Designing a minibinder against a LysR family transcriptional regulator

The site on this gammaproteobacterial LysR family regulator mixes aromatic and aliphatic side chains with charged ones. A binder has to cover the greasy surface without burying a charge or hydroxyl that has no partner. The starting design is a helical minibinder of 73 residues.

Target: MSIVDMVEGGFDIAIRNSELEDSTLVARKLATDNRIICASPAYLAEYGTPIAPVELKDHQCIHLIGLENWLFETPDGQLSIKSNGNFRTDHGEAVRDASVNGLGITVSSVWSIHQHLKRGELVQILSDFPLVSDTAIWAVYPSSRLLAPKVRAFIDYFVEYYGDPPYWD

Starting binder: DEEDIFEKLEKFFKEAIEYYKEIIKDDDDDEDDEDVLALLTSMFKFEFYMLNGFSNYELALKIIAEMEKYLKR

The two are predicted to dock like this:
């Protein structure tokens, strides 16, 4: 999923795994993407707080269409939970906004929700069971171009601005 | 709080704009200035949506319009 404008012949910012399918593109990592399970306090007060991933089957889960399986790291290995719920969308921002408004539990990237977490509008749950994810925020550009020193310096400026770990984590 | 976020966003944009001006102020007809502008636009849009969270769409549009003026210079 990408939340930035994909302009022709230029640079794009994408949130994806490290492997590019198009060999004519090169990607420079800008920041790590930490994804968590979250819900609003109002939702949790009404429906309870799950303490294990298998309990998600009894909750309203909000997800992107086509991404219904949530993969957790557990002491017994990886566990895939198929999300269950009536709210489905193909827009990542709608998933986040629905969760903030108390409609259910969602997977969200911390970069997207860090202010909601800070304000207490969303809380992380199931933190003992990290999601398995290899996504990051990337600058993507055509492989046919060597990056000029000015461009590399500016990319480095943004990498430094975000930090390691990123400021939102 | 929301005011703290907007202060950080304002500082980010001012610093990025000043850094951009330093990169192009030598009046170099180098092709990579266009690439810097494209990168800045993409980062600006990402930073704005990430920090703004759709809570202040009107402000986001104003800042994007201001940034686009720099890109056309």
């Amino acid at each position: 999923m990408s939340i930035v404008d994909m302009v022709e012949g230029g640079f794009d910012i994408a949130i994806r795994n490290s492997e590019l399918e198009d060999s004519t593109l090169v990607a420079r990592k800008l920041a790590t993407d930490n994804r968590i399970i979250c819900a609003s306090p109002a939702y949790l007060a009404e429906y309870g707080t799950p303490i294990a991933p298998v309990e998600l089957k009894d909750h309203q889960c909000i997800h992107l269409i086509g991404l219904e399986n949530w993969l957790f790291e557990t002491p017994d290995g990886q566990l895939s939970i198929k999300s269950n719920g009536n709210f489905r969308t193909d827009h990542g921002e709608a998933v986040r906004d629905a969760s903030v408004n108390g409609l259910g539990i969602t997977v969200s990237s911390v970069w997207s929700i860090h202010q909601h977490l800070k304000r207490g509008e969303l809380v992380q749950i199931l933190s003992d069971f990290p999601l398995v994810s290899d996504t990051a925020i990337w600058a993507v550009y055509p492989s046919s171009r060597l990056l000029a020193p000015k461009v590399r310096a500016f990319i480095d400026y943004f990498v430094e601005y975000y930090g390691d770990p990123p400021y939102w984590d | 709080d929301e005011e703290d976020i907007f202060e950080k966003l304002e500082k980010f944009f001012k610093e990025a704009i000043e850094y951009y001006k330093e990169i192009i102020k030598d009046d170099d007809d180098d092709e990579d200035d266009e690439d810097v502008l494209a990168l800045l636009t993409s980062m600006f849009k990402f930073e704005f949506y990430m920090l703004n969270g759709f809570s202040n769409y009107e402000l986001a549009l104003k800042i994007i319009a201001e940034m686009e003026k720099y890109l056309k210079r």

Every structure here is computed rather than measured, as is every outcome, which comes from comparing modelled interfaces. Each candidate is built on the best design so far, the incumbent, and judged against it. Edited residues are always the binder's.

1. The variant with Ile5 to Leu, Phe12 to Trp, Asp33 to Glu and Met50 to Phe is predicted to bind about as strongly as the start. Phe50 keeps the target's Trp111 and adds its Ile3 and Val4, while Trp12 covers the same target rings as before, Phe158 and Tyr161. However, Leu5 leaves target Gln115, and Glu33 drops the salt bridge to target Lys150. Gains and losses may cancel, and the start remains the incumbent.

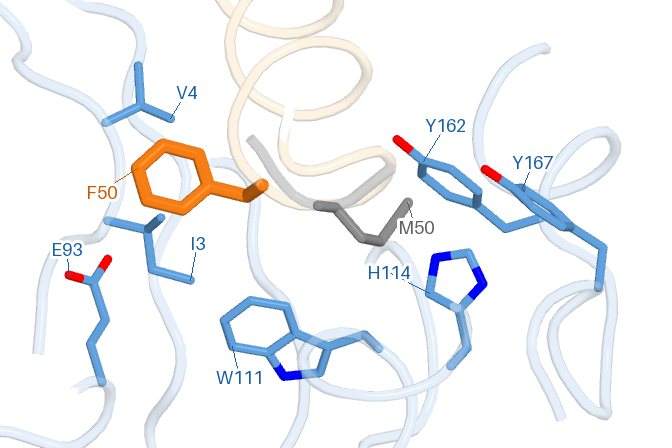
Met50 to Phe near target Ile3, Val4 and Trp111, with the old side chain gray, the new one orange and target residues blue. The close-ups each come from a single predicted structure, whose polar contacts are dashed; the text follows the consensus of the predictions, so the two can differ.

2. As a result of Met43 to Leu, Met50 to Val and Asn52 to Gly, predicted affinity rises. In helix 2, Leu43 keeps target Ile13 and Phe158 but gives up Leu30 and Tyr162. Where Met50 met only target Trp111, Val50 also meets His114, Tyr167 and Trp168, and its backbone hydrogen-bonds to His114. Loop position 52 has no lasting contact either way. A shorter side chain may let the helix settle closer, though no edit is isolated. All three carry forward.

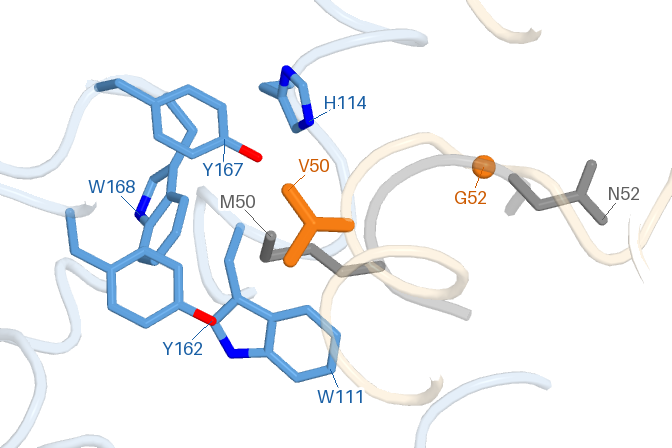
Met50 to Val and Asn52 to Gly, with target Trp111, His114, Tyr167 and Trp168.

3. With Asp28 to Ser and Lys45 to Tyr, the binder is expected to bind less readily. Loop position 28 stays clear of the target, and Tyr45 rests on target Met6 as the lysine did. The differences lie nearby: binder Phe46 loses target Trp111 and Trp168, which binder Leu51 picks up, and binder Val50 loses its backbone hydrogen bond. Helix 2 may sit less well, and the incumbent stays.

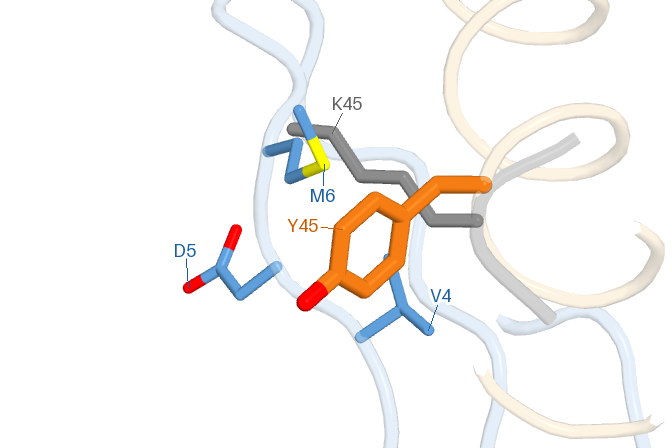
Lys45 to Tyr beside target Val4, Asp5 and Met6.

4. For Ile23 to Leu, Leu40 to Arg, Leu43 to Arg and Leu71 to Ala, the predicted binding outlook is strongly negative. No reliable pose emerges. In the incumbent, Ile23 and Leu40 lie on target Phe154, Leu43 lies on target Ile13 and Phe158, and Leu71 is away from the interface. Forcing two charges onto this nonpolar surface is the likeliest cause, and the edits are dropped.

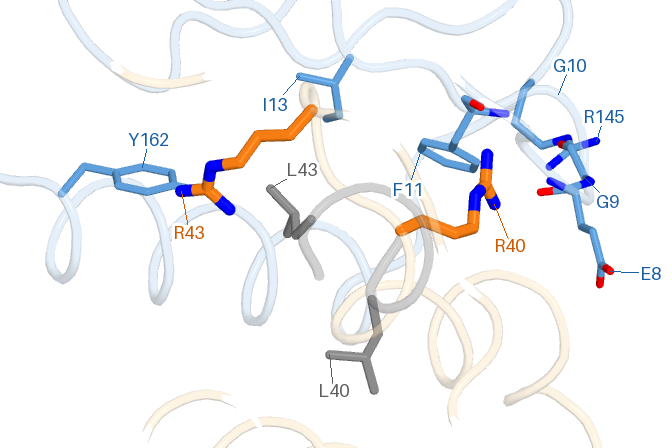
Leu40 to Arg and Leu43 to Arg, laid onto the earlier design's pose, with target Phe11, Ile13, Arg145 and Tyr162.

5. The variant with Phe12 to Leu, Glu15 to Ser, Asp32 to Glu and Tyr49 to Arg is predicted to bind more strongly. Arg49 trades target Ile3 for a salt bridge to Glu93 and packing on Trp111, a setting suited to a long chain with a positive tip. The longer Glu32 reaches target Lys150 as well as Ala148. In helix 1, Leu12 keeps its aromatic partners, position 15 still only grazes target Tyr157, and Phe13 and Ala16 gain contacts on the same target helix. The credit cannot be divided, and all four edits enter the incumbent.

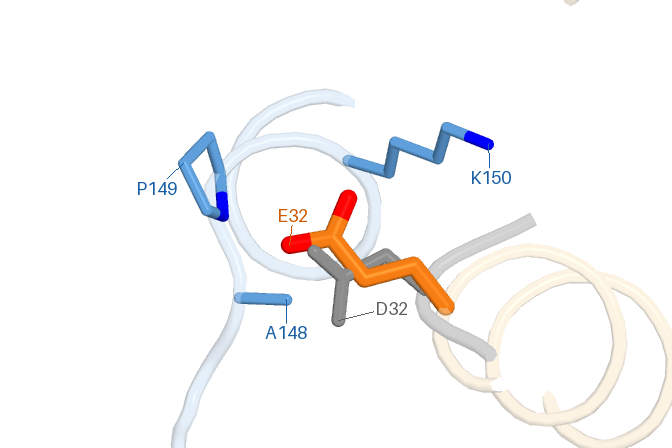
Asp32 to Glu beside target Ala148, Pro149 and Lys150.

6. As a result of Ser42 to Glu and Val50 to Ile, predicted affinity is neither gained nor lost. Glu42 gives up the serine's hydrogen bond to the backbone of target Phe11, packing on Phe11 and Ile13 with its charge near the target's acidic Asp12. Ile50 keeps the backbone bond to target His114 and gains Tyr162, but no longer packs on Trp111 or His114. This looks like an even exchange, and the incumbent stands.

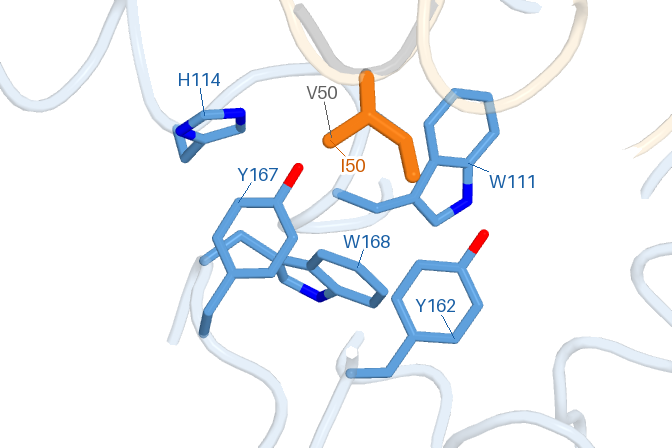
Val50 to Ile among target Trp111, His114, Tyr162, Tyr167 and Trp168.

7. With Ser42 to Glu and Glu47 to Gln, the binder is predicted to bind more readily. Glu42 again loses the serine's hydrogen bond and sits near target Asp12. Gln47 keeps hydrogen bonds to target Tyr162 and Tyr167 but loses the one to Tyr161. A neutral amide is plausibly cheaper to bury among these rings than a carboxylate. Candidate 6 also has Glu42, which points toward Gln47 without isolating it. Both edits are kept.

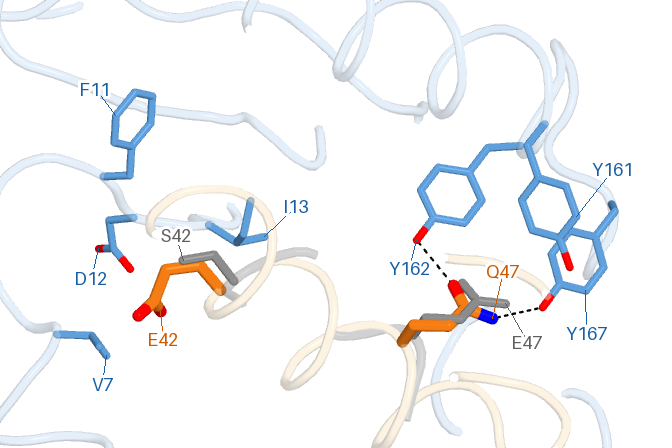
Glu47 to Gln and Ser42 to Glu, with target Phe11, Asp12, Tyr161, Tyr162 and Tyr167.

8. For Phe46 to Tyr and Arg49 to Tyr, the computed outlook is sharply negative. The model cannot place the binder with confidence. The incumbent's Phe46 fills a pocket of target Ile13, Trp111, Ile137, Tyr162 and Trp168, where a hydroxyl may lack room or a partner. Tyr49 cannot form the salt bridge to target Glu93, but earlier designs dock with tyrosine there, so suspicion falls more on position 46. Neither edit is kept.

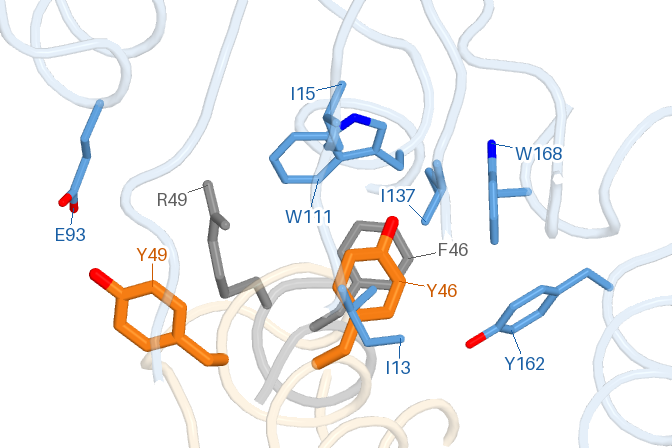
Phe46 to Tyr and Arg49 to Tyr, with target Ile13, Glu93, Trp111, Ile137 and Trp168.

9. The Tyr20 to Met variant is expected to bind more strongly. At this helix 1 position, tyrosine packs on target Lys150 and Phe154, and methionine on Lys150 and Ala153. The edit stands alone, so the gain is its own. A flexible nonpolar chain may follow the target helix better than a rigid ring. This candidate becomes the incumbent.

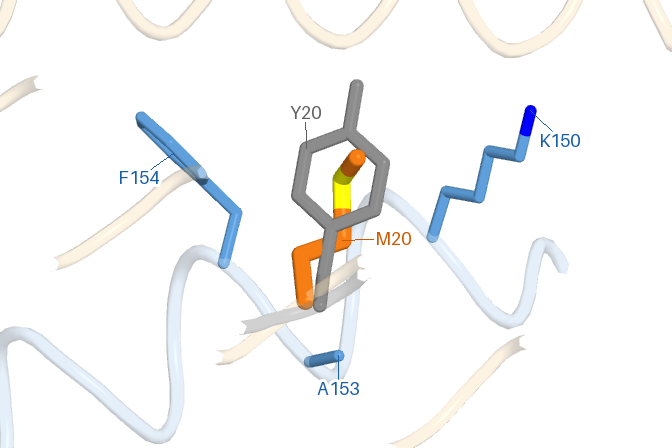
Tyr20 to Met beside target Lys150, Ala153 and Phe154.

10. As a result of Ala16 to Ser, Asp29 to Leu, Phe46 to Asn and Phe54 to Ile, much predicted affinity is lost. The pose shifts, and Asn46 leaves the hydrophobic pocket for target Ile15 and a hydrogen bond to Asn17. Ala16 lay on target Phe154, Tyr157 and Phe158, whereas Ser16 only brushes Phe158. In the loops, position 29 loses a faint touch on target Lys150 and position 54 loses target Glu93. Polar groups at two nonpolar contacts probably explain most of the drop. The incumbent stays.

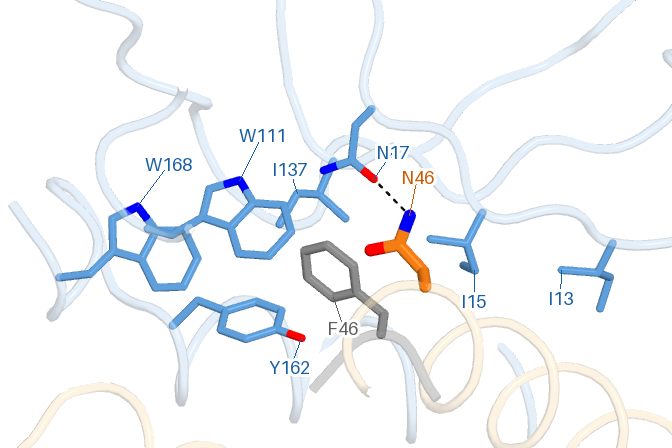
Phe46 to Asn, with target Ile13, Ile15, Asn17, Trp111 and Ile137.

11. With Asp27 to Ser and Phe48 to Tyr, the binder is expected to bind more readily. Loop position 27 only skims target Lys150 before and after, and position 48 has no stable target contact in either form. The contacts do not explain the gain. Both edits carry forward.

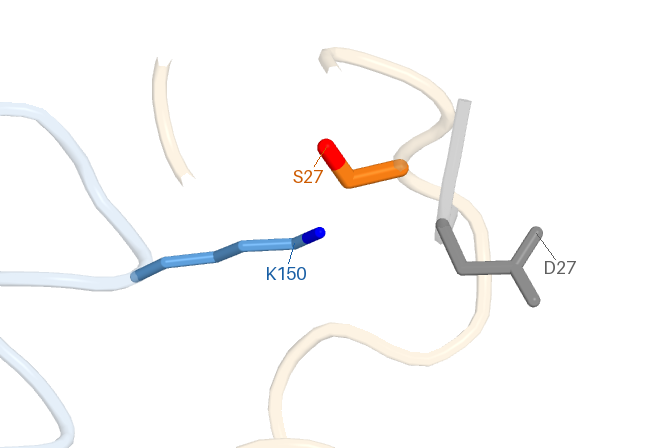
Asp27 to Ser near target Lys150, with the old binder laid onto the new pose.

12. For Met20 to Gln and Val50 to Asn, the predicted outlook is negative. Gln20 meets the same target residues as the incumbent's methionine: Lys150, Ala153 and Phe154. Asn50 keeps valine's contacts and adds hydrogen bonds to target His114, Tyr167 and the backbone of Trp111. Those bonds may not repay the cost of stripping water from two amides. Both edits are discarded.

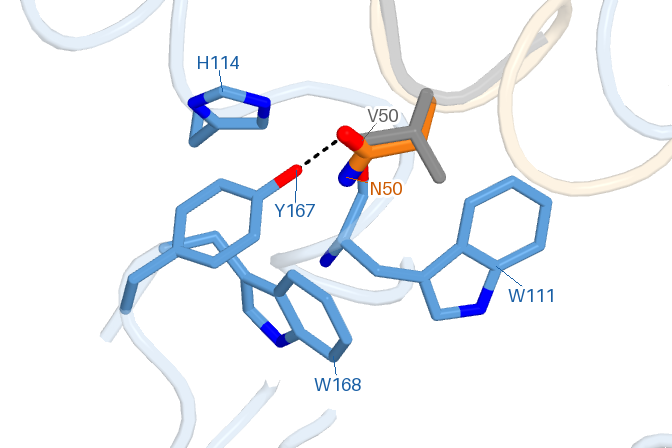
Val50 to Asn among target Trp111, His114, Tyr167 and Trp168.

13. The variant with Val36 to Phe, Leu43 to Tyr, Leu51 to His and Gly52 to Asn is predicted to bind far less strongly. Phe36 keeps target Phe154 but loses Lys150 and Val151. Tyr43 adds target Leu30 and Ile155, His51 stays marginal, and Asn52 gains hydrogen bonds to target Arg96 and His116. Despite the added contacts, two bulky rings may crowd the closely packed face of helix 2. The incumbent is unchanged.

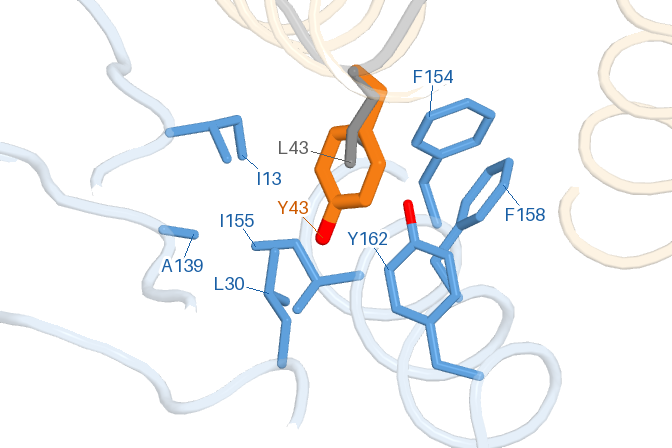
Leu43 to Tyr among target Ile13, Leu30, Phe154, Ile155 and Phe158.

14. As a result of Leu12 to Val and Leu51 to Phe, predicted affinity falls. Val12 still meets target Phe158 and Tyr161, while position 51 goes from grazing target Gln115 and Tyr167 to a backbone hydrogen bond with Gln115. The contacts give no clear cause, though valine is shorter than the other residues tried at 12 and favors helices less. Neither edit is kept.

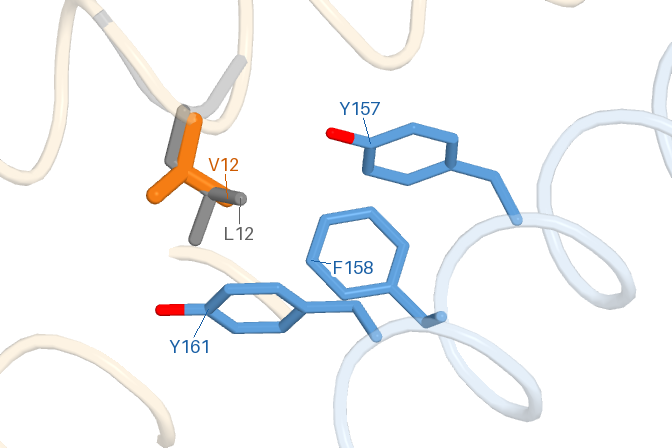
Leu12 to Val beside target Tyr157, Phe158 and Tyr161.

15. With Phe13 to Leu, Asp33 to Glu, Val36 to Leu and Ala38 to Gly, the binder is predicted to bind much less readily. Leu13 loses target Phe154 and Phe158, Glu33 and Leu36 both lose target Lys150, and Gly38 hardly reaches target Phe11, where alanine packed. Glycine may also loosen helix 2. Candidate 1 loses the same Asp33 salt bridge with no net cost, so lost packing seems the larger factor. The incumbent stands.

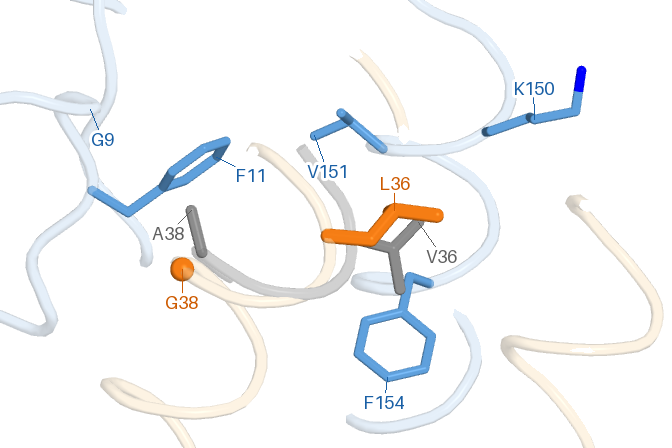
Val36 to Leu and Ala38 to Gly, with target Phe11, Lys150, Val151 and Phe154.

16. For Ser27 to Thr and Leu51 to Glu, the computed outlook is negative. Both positions turn faint touches into contacts: Thr27 packs on target Lys150, and Glu51 hydrogen-bonds to target Tyr167. These changes do not account for the decline, although a carboxylate beside the aromatic pocket may be costly to desolvate. The edits are dropped.

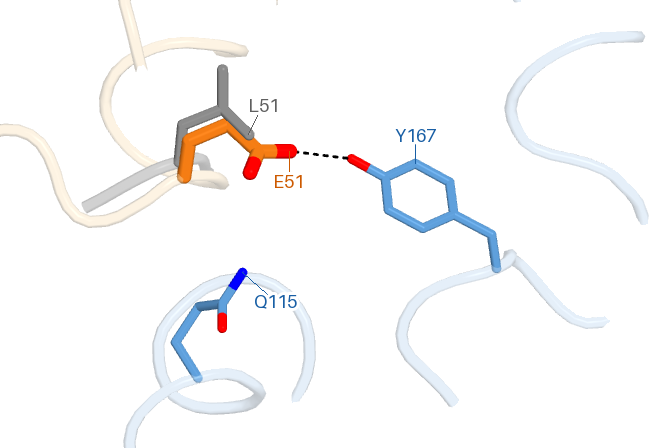
Leu51 to Glu near target Gln115 and Tyr167.

The best design is candidate 11, which combines the edits of candidates 2, 5, 7, 9 and 11. Its modelled interface is confident, and it is predicted to bind far better than the start.

Final binder: DEEDIFEKLEKLFKSAIEYMKEIIKDSDDDEEDEDVLALLTELFKFQYRVLGGFSNYELALKIIAEMEKYLKR

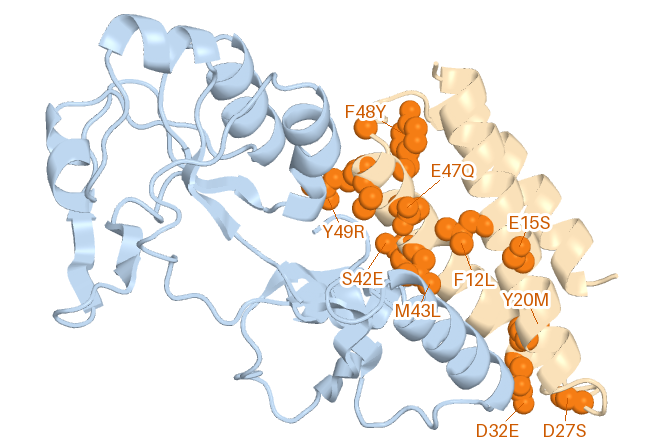
The whole final complex, with the target pale blue, the binder pale orange and side chains that differ from the start as orange spheres.

The predictions favor a nonpolar core on binder helix 2: phenylalanine at 46 in the pocket by target Trp111 and Ile137, valine at 36 and leucines at 39, 40 and 43 around target Phe154, and alanine at 38 against target Phe11. Position 50 suits a compact hydrophobe with its backbone bonded to target His114. On helix 1, they favor leucine at 12, phenylalanine at 13, alanine at 16 and methionine at 20, along the target helix running from Lys150 to Tyr161. Around this core, the favored polar groups have partners: binder Arg49 with target Glu93, Asp33 with target Lys150, Asp35 with target Arg145, and the neutral Gln47 with target Tyr162 and Tyr167.

Mostly on the evidence of grouped edits, the predictions disfavor positive charge at 40 and 43, added bulk at 36 and 43, polar groups at 16, 46 and 50, and trimming 13 or 38. Extra hydrogen bonds do not make up for these changes in the models, so the nonpolar fit comes first.